# Nanobody mutations against a Sphingomonadales rhodanese-like domain-containing protein

Target sequence: MPRLLSLTLALALATLAAAQTAAAQPANPQIDYGAFVKLAQQLEPVRAAHRLPWVEFARRARADGALLLDARSERAFNLGHIRGAVNLPFSDFTEAALRDAIGADRGRPIYIYCNNNFTDNRAPVVTKRIDMALNIPTFVNLHGYGYANVWELADLVSTAQLGPDWVANAG

Starting nanobody (VHH): QVQLVESGGGLVQVGGSLRLSCVVSGSISSRATFGWYRQAPGKRREMVADIYSGGVTDYAGSVKGRFTISRDNAKKTSYLQMNNVKPEDTGVYYCRLNSARSYWGQGTQVTVSS

Predicted complex (target, then binder):
């Protein structure tokens, strides 16, 4: 009888110690890492269906009612961008900022590009790590804010190939 | 309801100067781009200049160095300063605002005479 009580008490103490070592910092209710991961995973096939070659991308981006969105820094945008792009840096994305830039129509077609669409690999289009390309978080964030009609430039091009469609300020 | 009203057009002598204005009424995005376009008789409307929300400008090659686009965000106004004008600059000048959609003014006539 006393050895069985000692074993059950030892198991209770081991489980309590394990719970104490598992104690973590309080959750931040304004950050949901797991929801981001789930959303990004769910969106992978959606993104695959929403990629356009340059000619079609440019044609659609110029249509009335479309938004060509450049989520790069203001400095990179000012040095060079695709003609007609609206700059809203990714770091500035909020509900209010997106509503100001995009407007009220959640169905508005949005066309995105980033540095990794360019072969140049120099300012203002320095290549980022392929798993850190800005189009990835931009696509996921736009969907998370309720803007689902998002289309990504598929092609890898040079600024020279864009010709008059590339606006350069460092002439 | 967004409306654009151009003003400042008229007759100008070759080599002279003229300043166009475009005033916007209604609510617009702080990220909107102002543009100026022109159309000569029998020709397609062509881009003259764009000014982006951060102040970056883009010009047609035919006007670069002679025309200057500017904007006053507090007044919701864009300006096109036309210097050293040429006969080829004759046409109807349209203000464009690229915001939630494209908005266009009704145009202002510029006529360059010798």
């Amino acid at each position: 009888m006393p050895r069985l009580l000692s074993l059950t008490l030892a198991l209770a103490l081991a489980t309590l110690a394990a719970a104490q070592t598992a104690a973590a910092q309080p959750a931040n209710p304004q950050i949901d890492y797991g929801a981001f991961v789930k959303l990004a995973q769910q969106l992978e096939p959606v993104r695959a269906a929403h990629r356009l070659p340059w000619v079609e991308f440019a044609r659609r981006a110029r249509a009335d009612g479309a938004l060509l969105l450049d989520a790069r820094s203001e400095r990179a945008f000012n040095l060079g961008h695709i003609r007609g792009a609206v700059n809203l840096p990714f770091s500035d994305f909020t509900e209010a900022a997106l509503r100001d830039a995009i407007g009220a129509d959640r169905g508005r077609p949005i066309y995105i590009y980033c540095n990794n669409n360019f072969t140049d690999n120099r300012a203002p289009v320095v290549t980022k790590r392929i798993d850190m390309a800005l189009n990835i978080p931009t696509f996921v964030n736009l969907h998370g804010y309720g803007y689902a009609n998002v289309w990504e430039l598929a092609d890898l091009v040079s600024t020279a190939q864009l010709g008059p469609d590339w606006v350069a300020n460092a002439g | 309801q967004v409306q654009l009203v151009e003003s400042g057009g008229g007759l100008v002598q070759v080599g002279g100067s003229l300043r166009l204005s475009c005033v916007v009424s209604g609510s617009i995005s702080s990220r909107a781009t102002f543009g100026w376009y022109r159309q000569a008789p029998g020709k397609r409307r062509e881009m003259v200049a764009d000014i982006y929300s951060g102040g970056v400008t883009d010009y047609a090659g035919s006007v670069k160095g002679r025309f200057t686009i500017s904007r006053d965000n507090a007044k919701k106004t864009s300006y096109l300063q036309m210097n050293n004008v040429k006969p080829e600059d004759t046409g109807v000048y349209y203000c464009r605002l690229n915001s939630a959609r494209s908005y266009w003014g009704q145009g202002t006539q510029v006529t360059v005479s010798s």

The site on this rhodanese-like protein combined helical residues (Phe77, Asn78, Asp100), a strand (Val86 to Leu88) and loops (His81, Gly84, Arg108, Val167). The nanobody's CDR1 met Asp100 and the strand, CDR2 lay against Phe77, Asn78, His81, Gly84 and Val167, and CDR3 reached Arg108 and Asp64.

All structures and changes in binding described here were computed by a model, not measured. Each trial mutated the best design so far, called the baseline, and was compared with it. Residues are numbered sequentially along each chain, not by an antibody scheme.

## Trial 1: S29D

S29D, in CDR1, was predicted to diminish binding sharply. Ser29 had rested against the target's Asp100 and hydrogen bonded to its backbone. The mutant could not be docked reliably, but placing one carboxylate beside another plausibly caused repulsion.

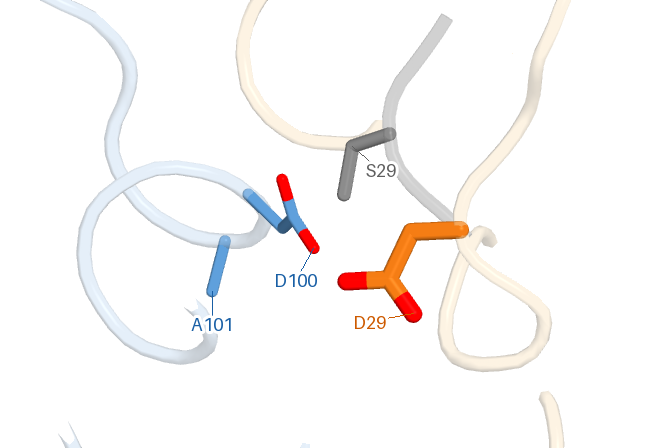
S29D near the target's Asp100 and Ala101, with the old side chain gray, the new one orange and target residues blue. Each close-up shows one of several predicted models, with close polar atoms joined by dashes; the text goes by what most predictions agree on, which may be fewer bonds.

## Trial 2: V56L

With V56L in CDR2, computed binding went down steeply. Val56 had packed against the target's Asn78, and the leucine variant had no dependable binding mode. Leucine is also hydrophobic but reaches farther, so the spot may have required valine's compact shape.

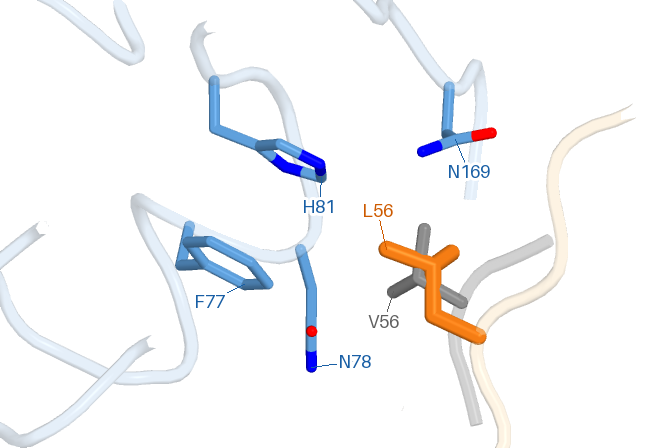
V56L with the target's Phe77, Asn78, His81 and Asn169.

## Trial 3: V56D

The V56D variant was predicted to bind much more weakly, and its placement was uncertain. Aspartate is close to valine in size but brought a charge to the contact with the target's Asn78. Together with the leucine result, this suggested that both shape and nonpolar character mattered.

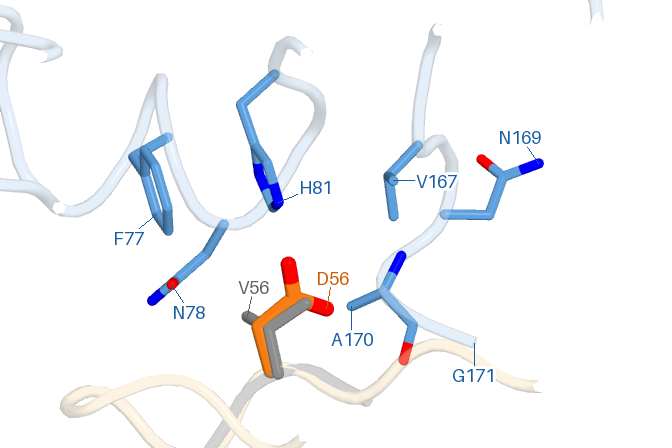
V56D among the target's Phe77, Asn78, His81, Val167 and Asn169.

## Trial 4: Y52I and S102G

Combining Y52I in CDR2 with S102G in CDR3 sent computed binding far down. Tyr52 had packed against the target's Phe77, His81 and Gly84 and hydrogen bonded to the Gly84 backbone, while Ser102 had hydrogen bonded to Asp64. The mutations removed an aromatic ring and both hydroxyls. No credible complex emerged, and their effects could not be separated.

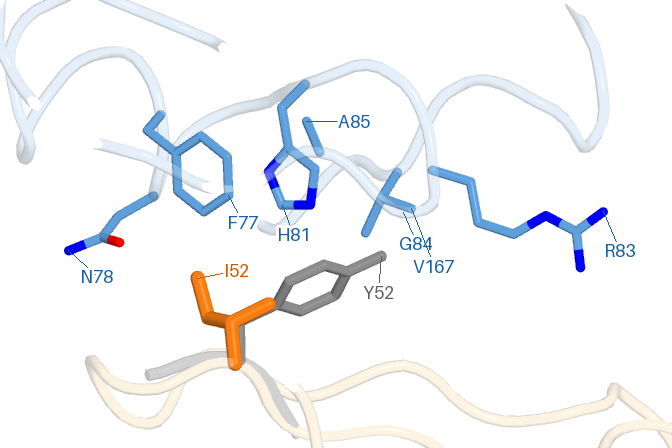
Y52I, laid onto the baseline's pose, near the target's Phe77, His81 and Gly84.

## Trial 5: S30L and S99D

S30L in CDR1 and S99D in CDR3 were together predicted to diminish binding. Leu30 kept no consistent contact, whereas Ser30 had hydrogen bonded to the target's Asp100 through backbone and side chain. Asp99 gave up a backbone hydrogen bond to Arg108 and only grazed Asp100. The nanobody's Arg31 gained a salt bridge to Asp100, which apparently did not make up for the losses.

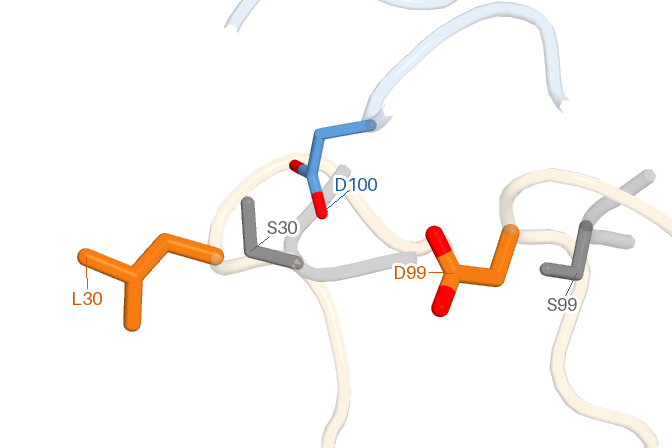
S30L and S99D with the target's Asp100.

## Trial 6: I28Y and Y52E

The variant carrying I28Y in CDR1 and Y52E was predicted to bind far more weakly. Ile28 had only brushed the target's Asp100, so the larger loss was probably the Tyr52 ring, whose packing on Phe77 and His81 a charged glutamate would struggle to replace. That remained an inference, since the mutations came together and gave no trustworthy structure.

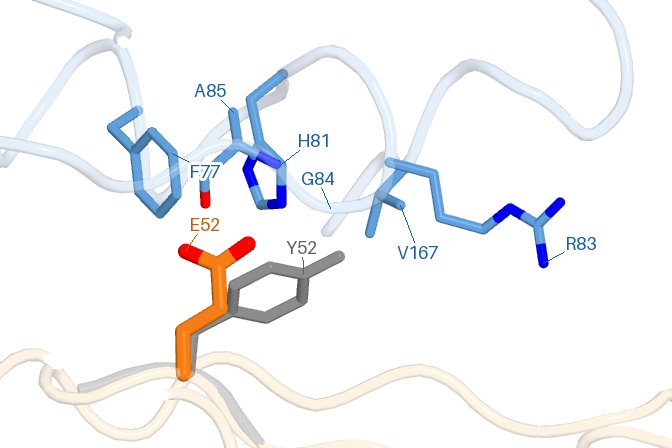
Y52E, laid onto the baseline's pose, near the target's Phe77, His81 and Gly84.

## Trial 7: R31T and Y52G

R31T in CDR1, paired with Y52G, was predicted to diminish binding severely. Arg31 had lain along the target's Val86 and Leu88 and hydrogen bonded to the Asn87 backbone. Threonine is much shorter, and glycine left no side chain to face Phe77. The model could not settle on a complex, perhaps because both loops lost contact surface.

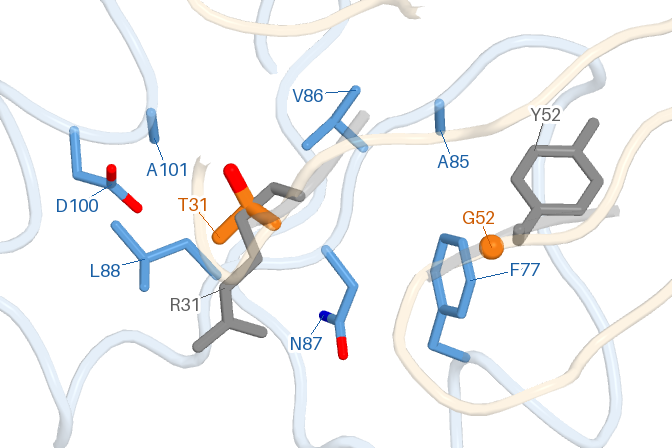
R31T and Y52G with the target's Phe77, Val86, Asn87 and Leu88.

## Trial 8: R31N

R31N left computed binding about the same, and the baseline was retained. Asn31 preserved the hydrogen bond to the target's Asn87 backbone but lost the packing on Val86 and Leu88. Elsewhere, the nanobody's Ser29 replaced Ser30 in bonding to the Asp100 side chain, Val56 reached His81, and Ala100 formed a backbone hydrogen bond with the target's Ala101. These gains may have offset the losses.

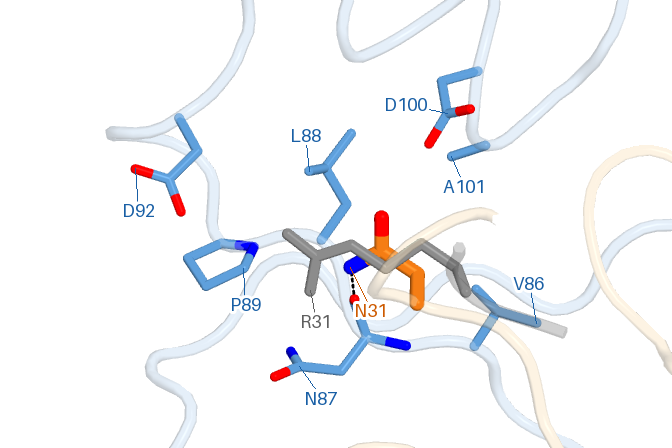
R31N beside the target's Val86, Asn87, Leu88 and Asp100.

## Trial 9: S30Y and D58M

Computed binding went down heavily with S30Y and the CDR2 mutation D58M. A bulky ring replaced the small serine bonded to the target's Asp100, and a neutral methionine replaced the aspartate lying against Val167. With no reliable structure, either mutation could have been responsible.

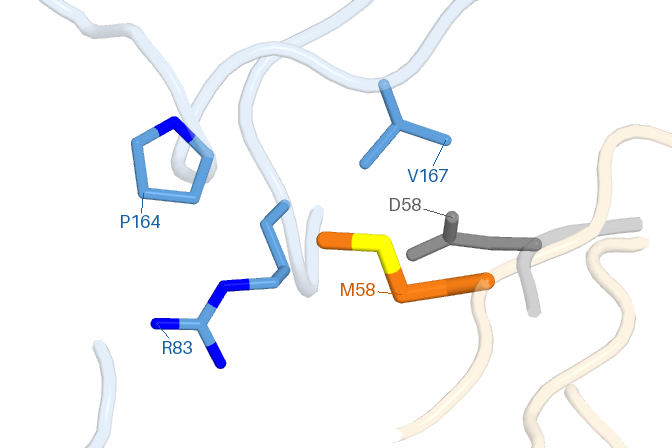
D58M near the target's Arg83, Pro164 and Val167.

## Trial 10: R31H

The R31H variant was predicted to bind more weakly. His31 still hydrogen bonded to the target's Asn87 backbone and packed on Leu88, exchanging Val86 for Ala101. The nanobody's Ser102 lost a hydrogen bond to Asp64, but that had also happened with R31N, so the contacts did not clearly explain the decline.

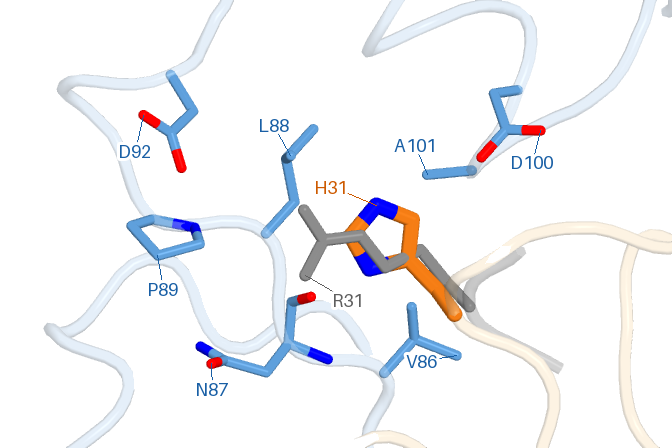
R31H beside the target's Val86, Asn87, Leu88 and Ala101.

## Trial 11: Y52W

Y52W was predicted to diminish binding greatly, and left the docking unresolved. Tryptophan is aromatic too, but it is larger and lacks tyrosine's hydroxyl. The surface formed by the target's Phe77, His81 and Gly84 therefore seemed to need tyrosine's particular shape and hydrogen bonding.

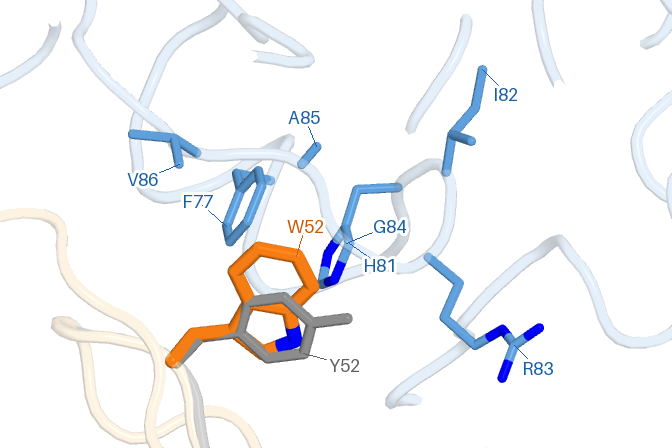
Y52W, laid onto the baseline's pose, among the target's Phe77, His81, Gly84 and Ala85.

## Trial 12: D58V and R101S

With D58V and the CDR3 mutation R101S, the nanobody was predicted to bind much more weakly. Asp58 had packed on the target's Val167, near Arg83, while Arg101 had only lightly touched Asp64 and Arg108. Losing an acid near Arg83 might explain both this trial and the one containing D58M, but neither isolated position 58 or yielded a dependable complex.

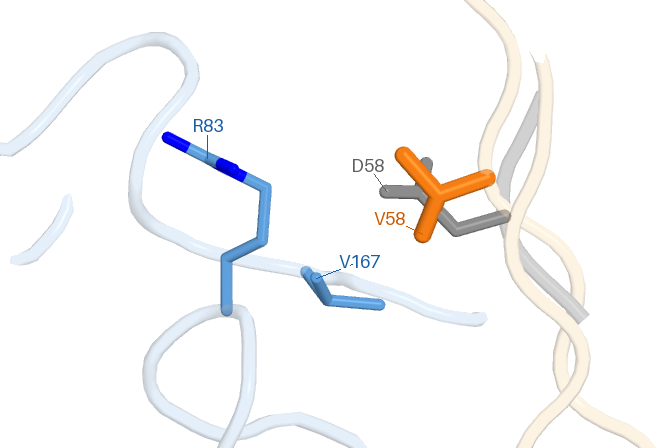
D58V with the target's Arg83 and Val167.

## Trial 13: S99A

Computed binding went down with S99A. Ala99 kept the hydrogen bond to the target's Arg108, as expected for a bond made through the backbone. The nanobody's Ser102 again lost a hydrogen bond to Asp64, but the contacts offered no clear cause.

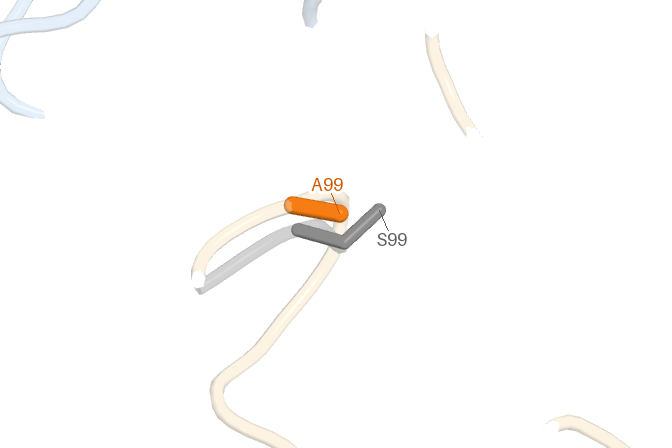
S99A, with no target residue close enough to be drawn.

## Trial 14: S99G and S102D

S99G and S102D were together predicted to boost binding, and the pair entered the baseline. Gly99 retained the backbone hydrogen bond to the target's Arg108. Asp102 gave up serine's hydrogen bonds to Asp64 and put a like charge beside it, while the nanobody's Arg31 slipped off Val86. These contacts did not explain the gain. Glycine may have let CDR3 adopt a more suitable backbone shape, but neither mutation was tested alone.

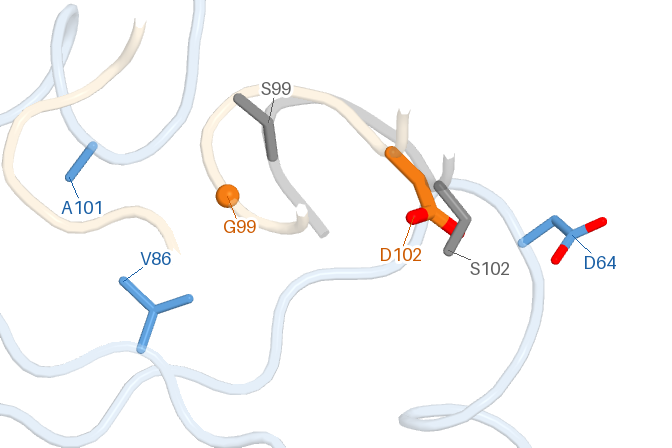
S99G and S102D with the target's Asp64, Val86 and Ala101.

## Trial 15: T33I

Adding T33I in CDR1 gave a nanobody predicted to bind more tightly, which became the baseline. Thr33 had scarcely reached the target's Ala85, whereas Ile33 packed against Gly84 and Val86. Isoleucine keeps threonine's branched shape but is longer and nonpolar, so it probably covered this small hydrophobic patch better.

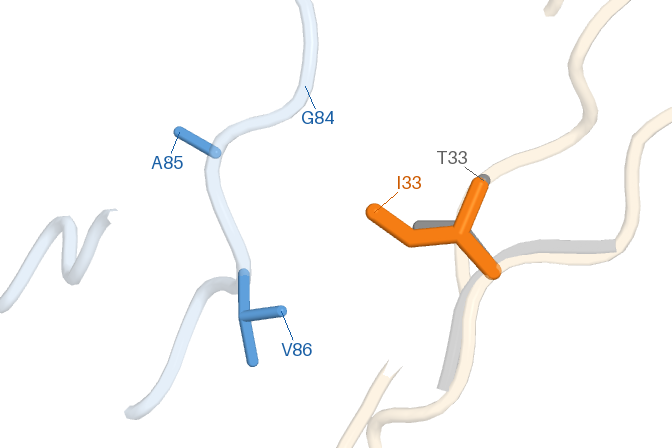
T33I against the target's Gly84, Ala85 and Val86.

## Trial 16: I28F

Computed binding went up with I28F, and the mutation was carried forward. Ile28 had skimmed the target's Asp100, and Phe28 made no lasting target contact, so the effect was probably indirect, through the shape of CDR1. The nanobody's Arg31 packed on Leu88 and gained a salt bridge to Asp100, and Val56 gained contact with His81. Meanwhile, Ser29 and Ser30 gave up some of their contacts with Asp100.

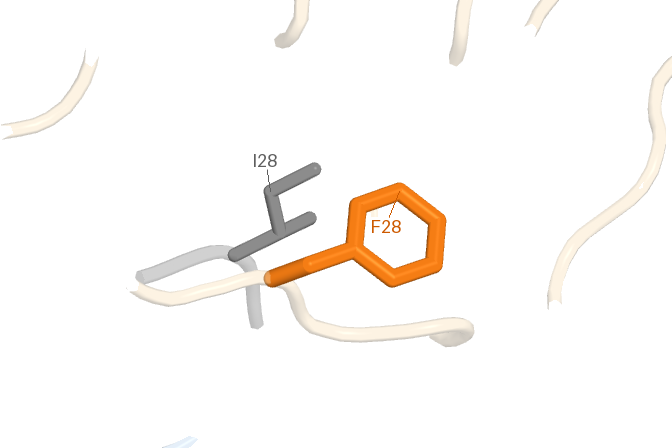
I28F, with no target residue close enough to be drawn.

## Trial 17: Y52Q

Y52Q was predicted to diminish binding drastically, and the variant could not be placed with confidence. Glutamine can hydrogen bond but has no ring to lay against the target's Phe77, His81 and Gly84. Polarity alone therefore appeared insufficient here.

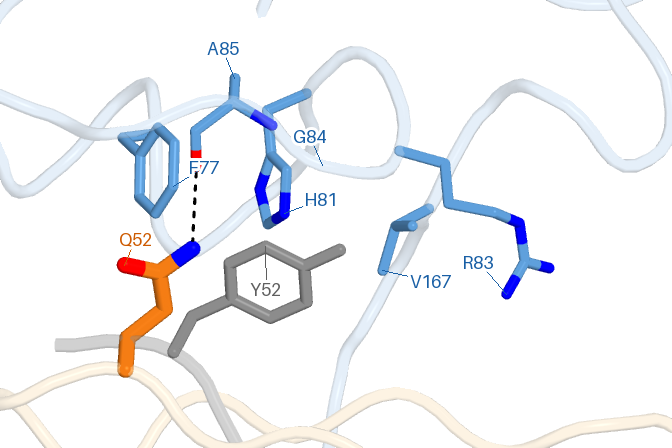
Y52Q near the target's Phe77, His81, Gly84 and Ala85.

## Trial 18: R31K and Y52Q

R31K combined with Y52Q took computed binding far below the baseline. Gln52 still packed on the target's Phe77, but lost His81 and Gly84 and bonded to the Ala85 backbone instead. Lys31, although positive, only skirted Leu88 and Asp100 and formed no salt bridge. The nanobody's Ile33 and Val56 also lost some packing, while Ser29 and Ser30 regained contacts with Asp100. Y52Q alone had already caused a large drop, so lysine's share was unclear.

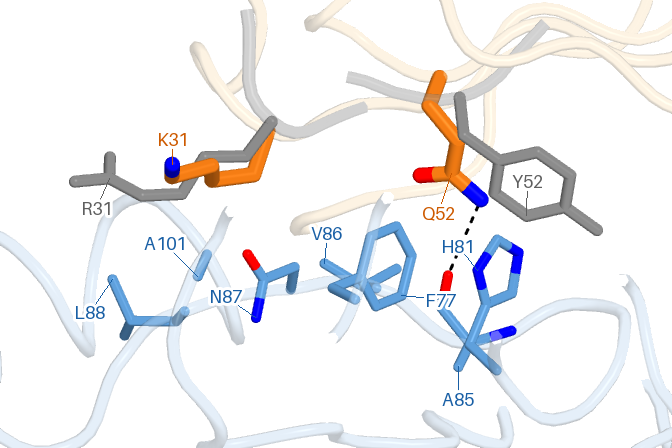
R31K and Y52Q with the target's Phe77, His81, Ala85, Asn87 and Leu88.

## The overall best design

The best design came from trial 16 and carried I28F, T33I, S99G and S102D. It was predicted to bind far more tightly than the starting nanobody, with a confidently modelled interface.

Final sequence: QVQLVESGGGLVQVGGSLRLSCVVSGSFSSRAIFGWYRQAPGKRREMVADIYSGGVTDYAGSVKGRFTISRDNAKKTSYLQMNNVKPEDTGVYYCRLNGARDYWGQGTQVTVSS

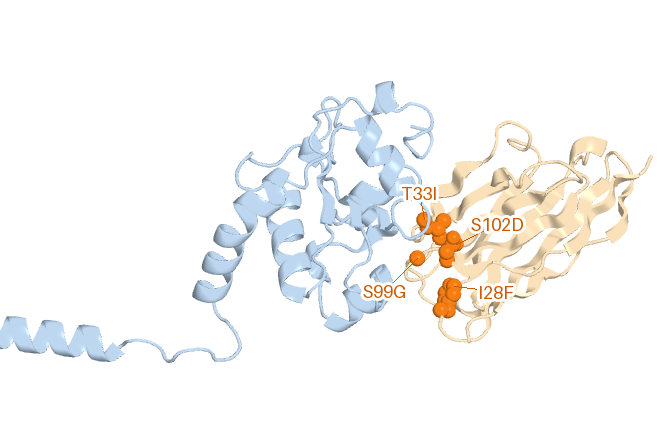
The final complex, with the target pale blue, the nanobody pale orange and side chains that differ from the start as orange spheres.

## What this target wants from a binder

In CDR2, the predictions favored Tyr52 against the target's Phe77, His81 and Gly84, and compact, nonpolar Val56 against Asn78, His81 and Asn169. Every variant that replaced either fared much worse. Asp58 formed a salt bridge with the target's Arg83 in the final model, supporting an acid there.

In CDR1, they favored hydrophobic Ile33 on the target's Gly84 and Val86, and Phe28, probably for loop shape. The target's Asp100 was served by a small hydrogen bond donor, Ser29, and a long cation, Arg31, which also packed on Leu88. Asparagine at 31 was tolerated in the starting design.

In CDR3, the backbone of the nanobody's Gly99 and Ala100 held the target's Arg108, and Gly99 and Asp102 were favored as a pair.

The predictions argued against aspartate at 29, histidine at 31, alanine at 99, leucine or aspartate at 56, and any tested substitute for Tyr52. Bulky residues at 30 and hydrophobic ones at 58 also looked risky, though these were only tried alongside other mutations.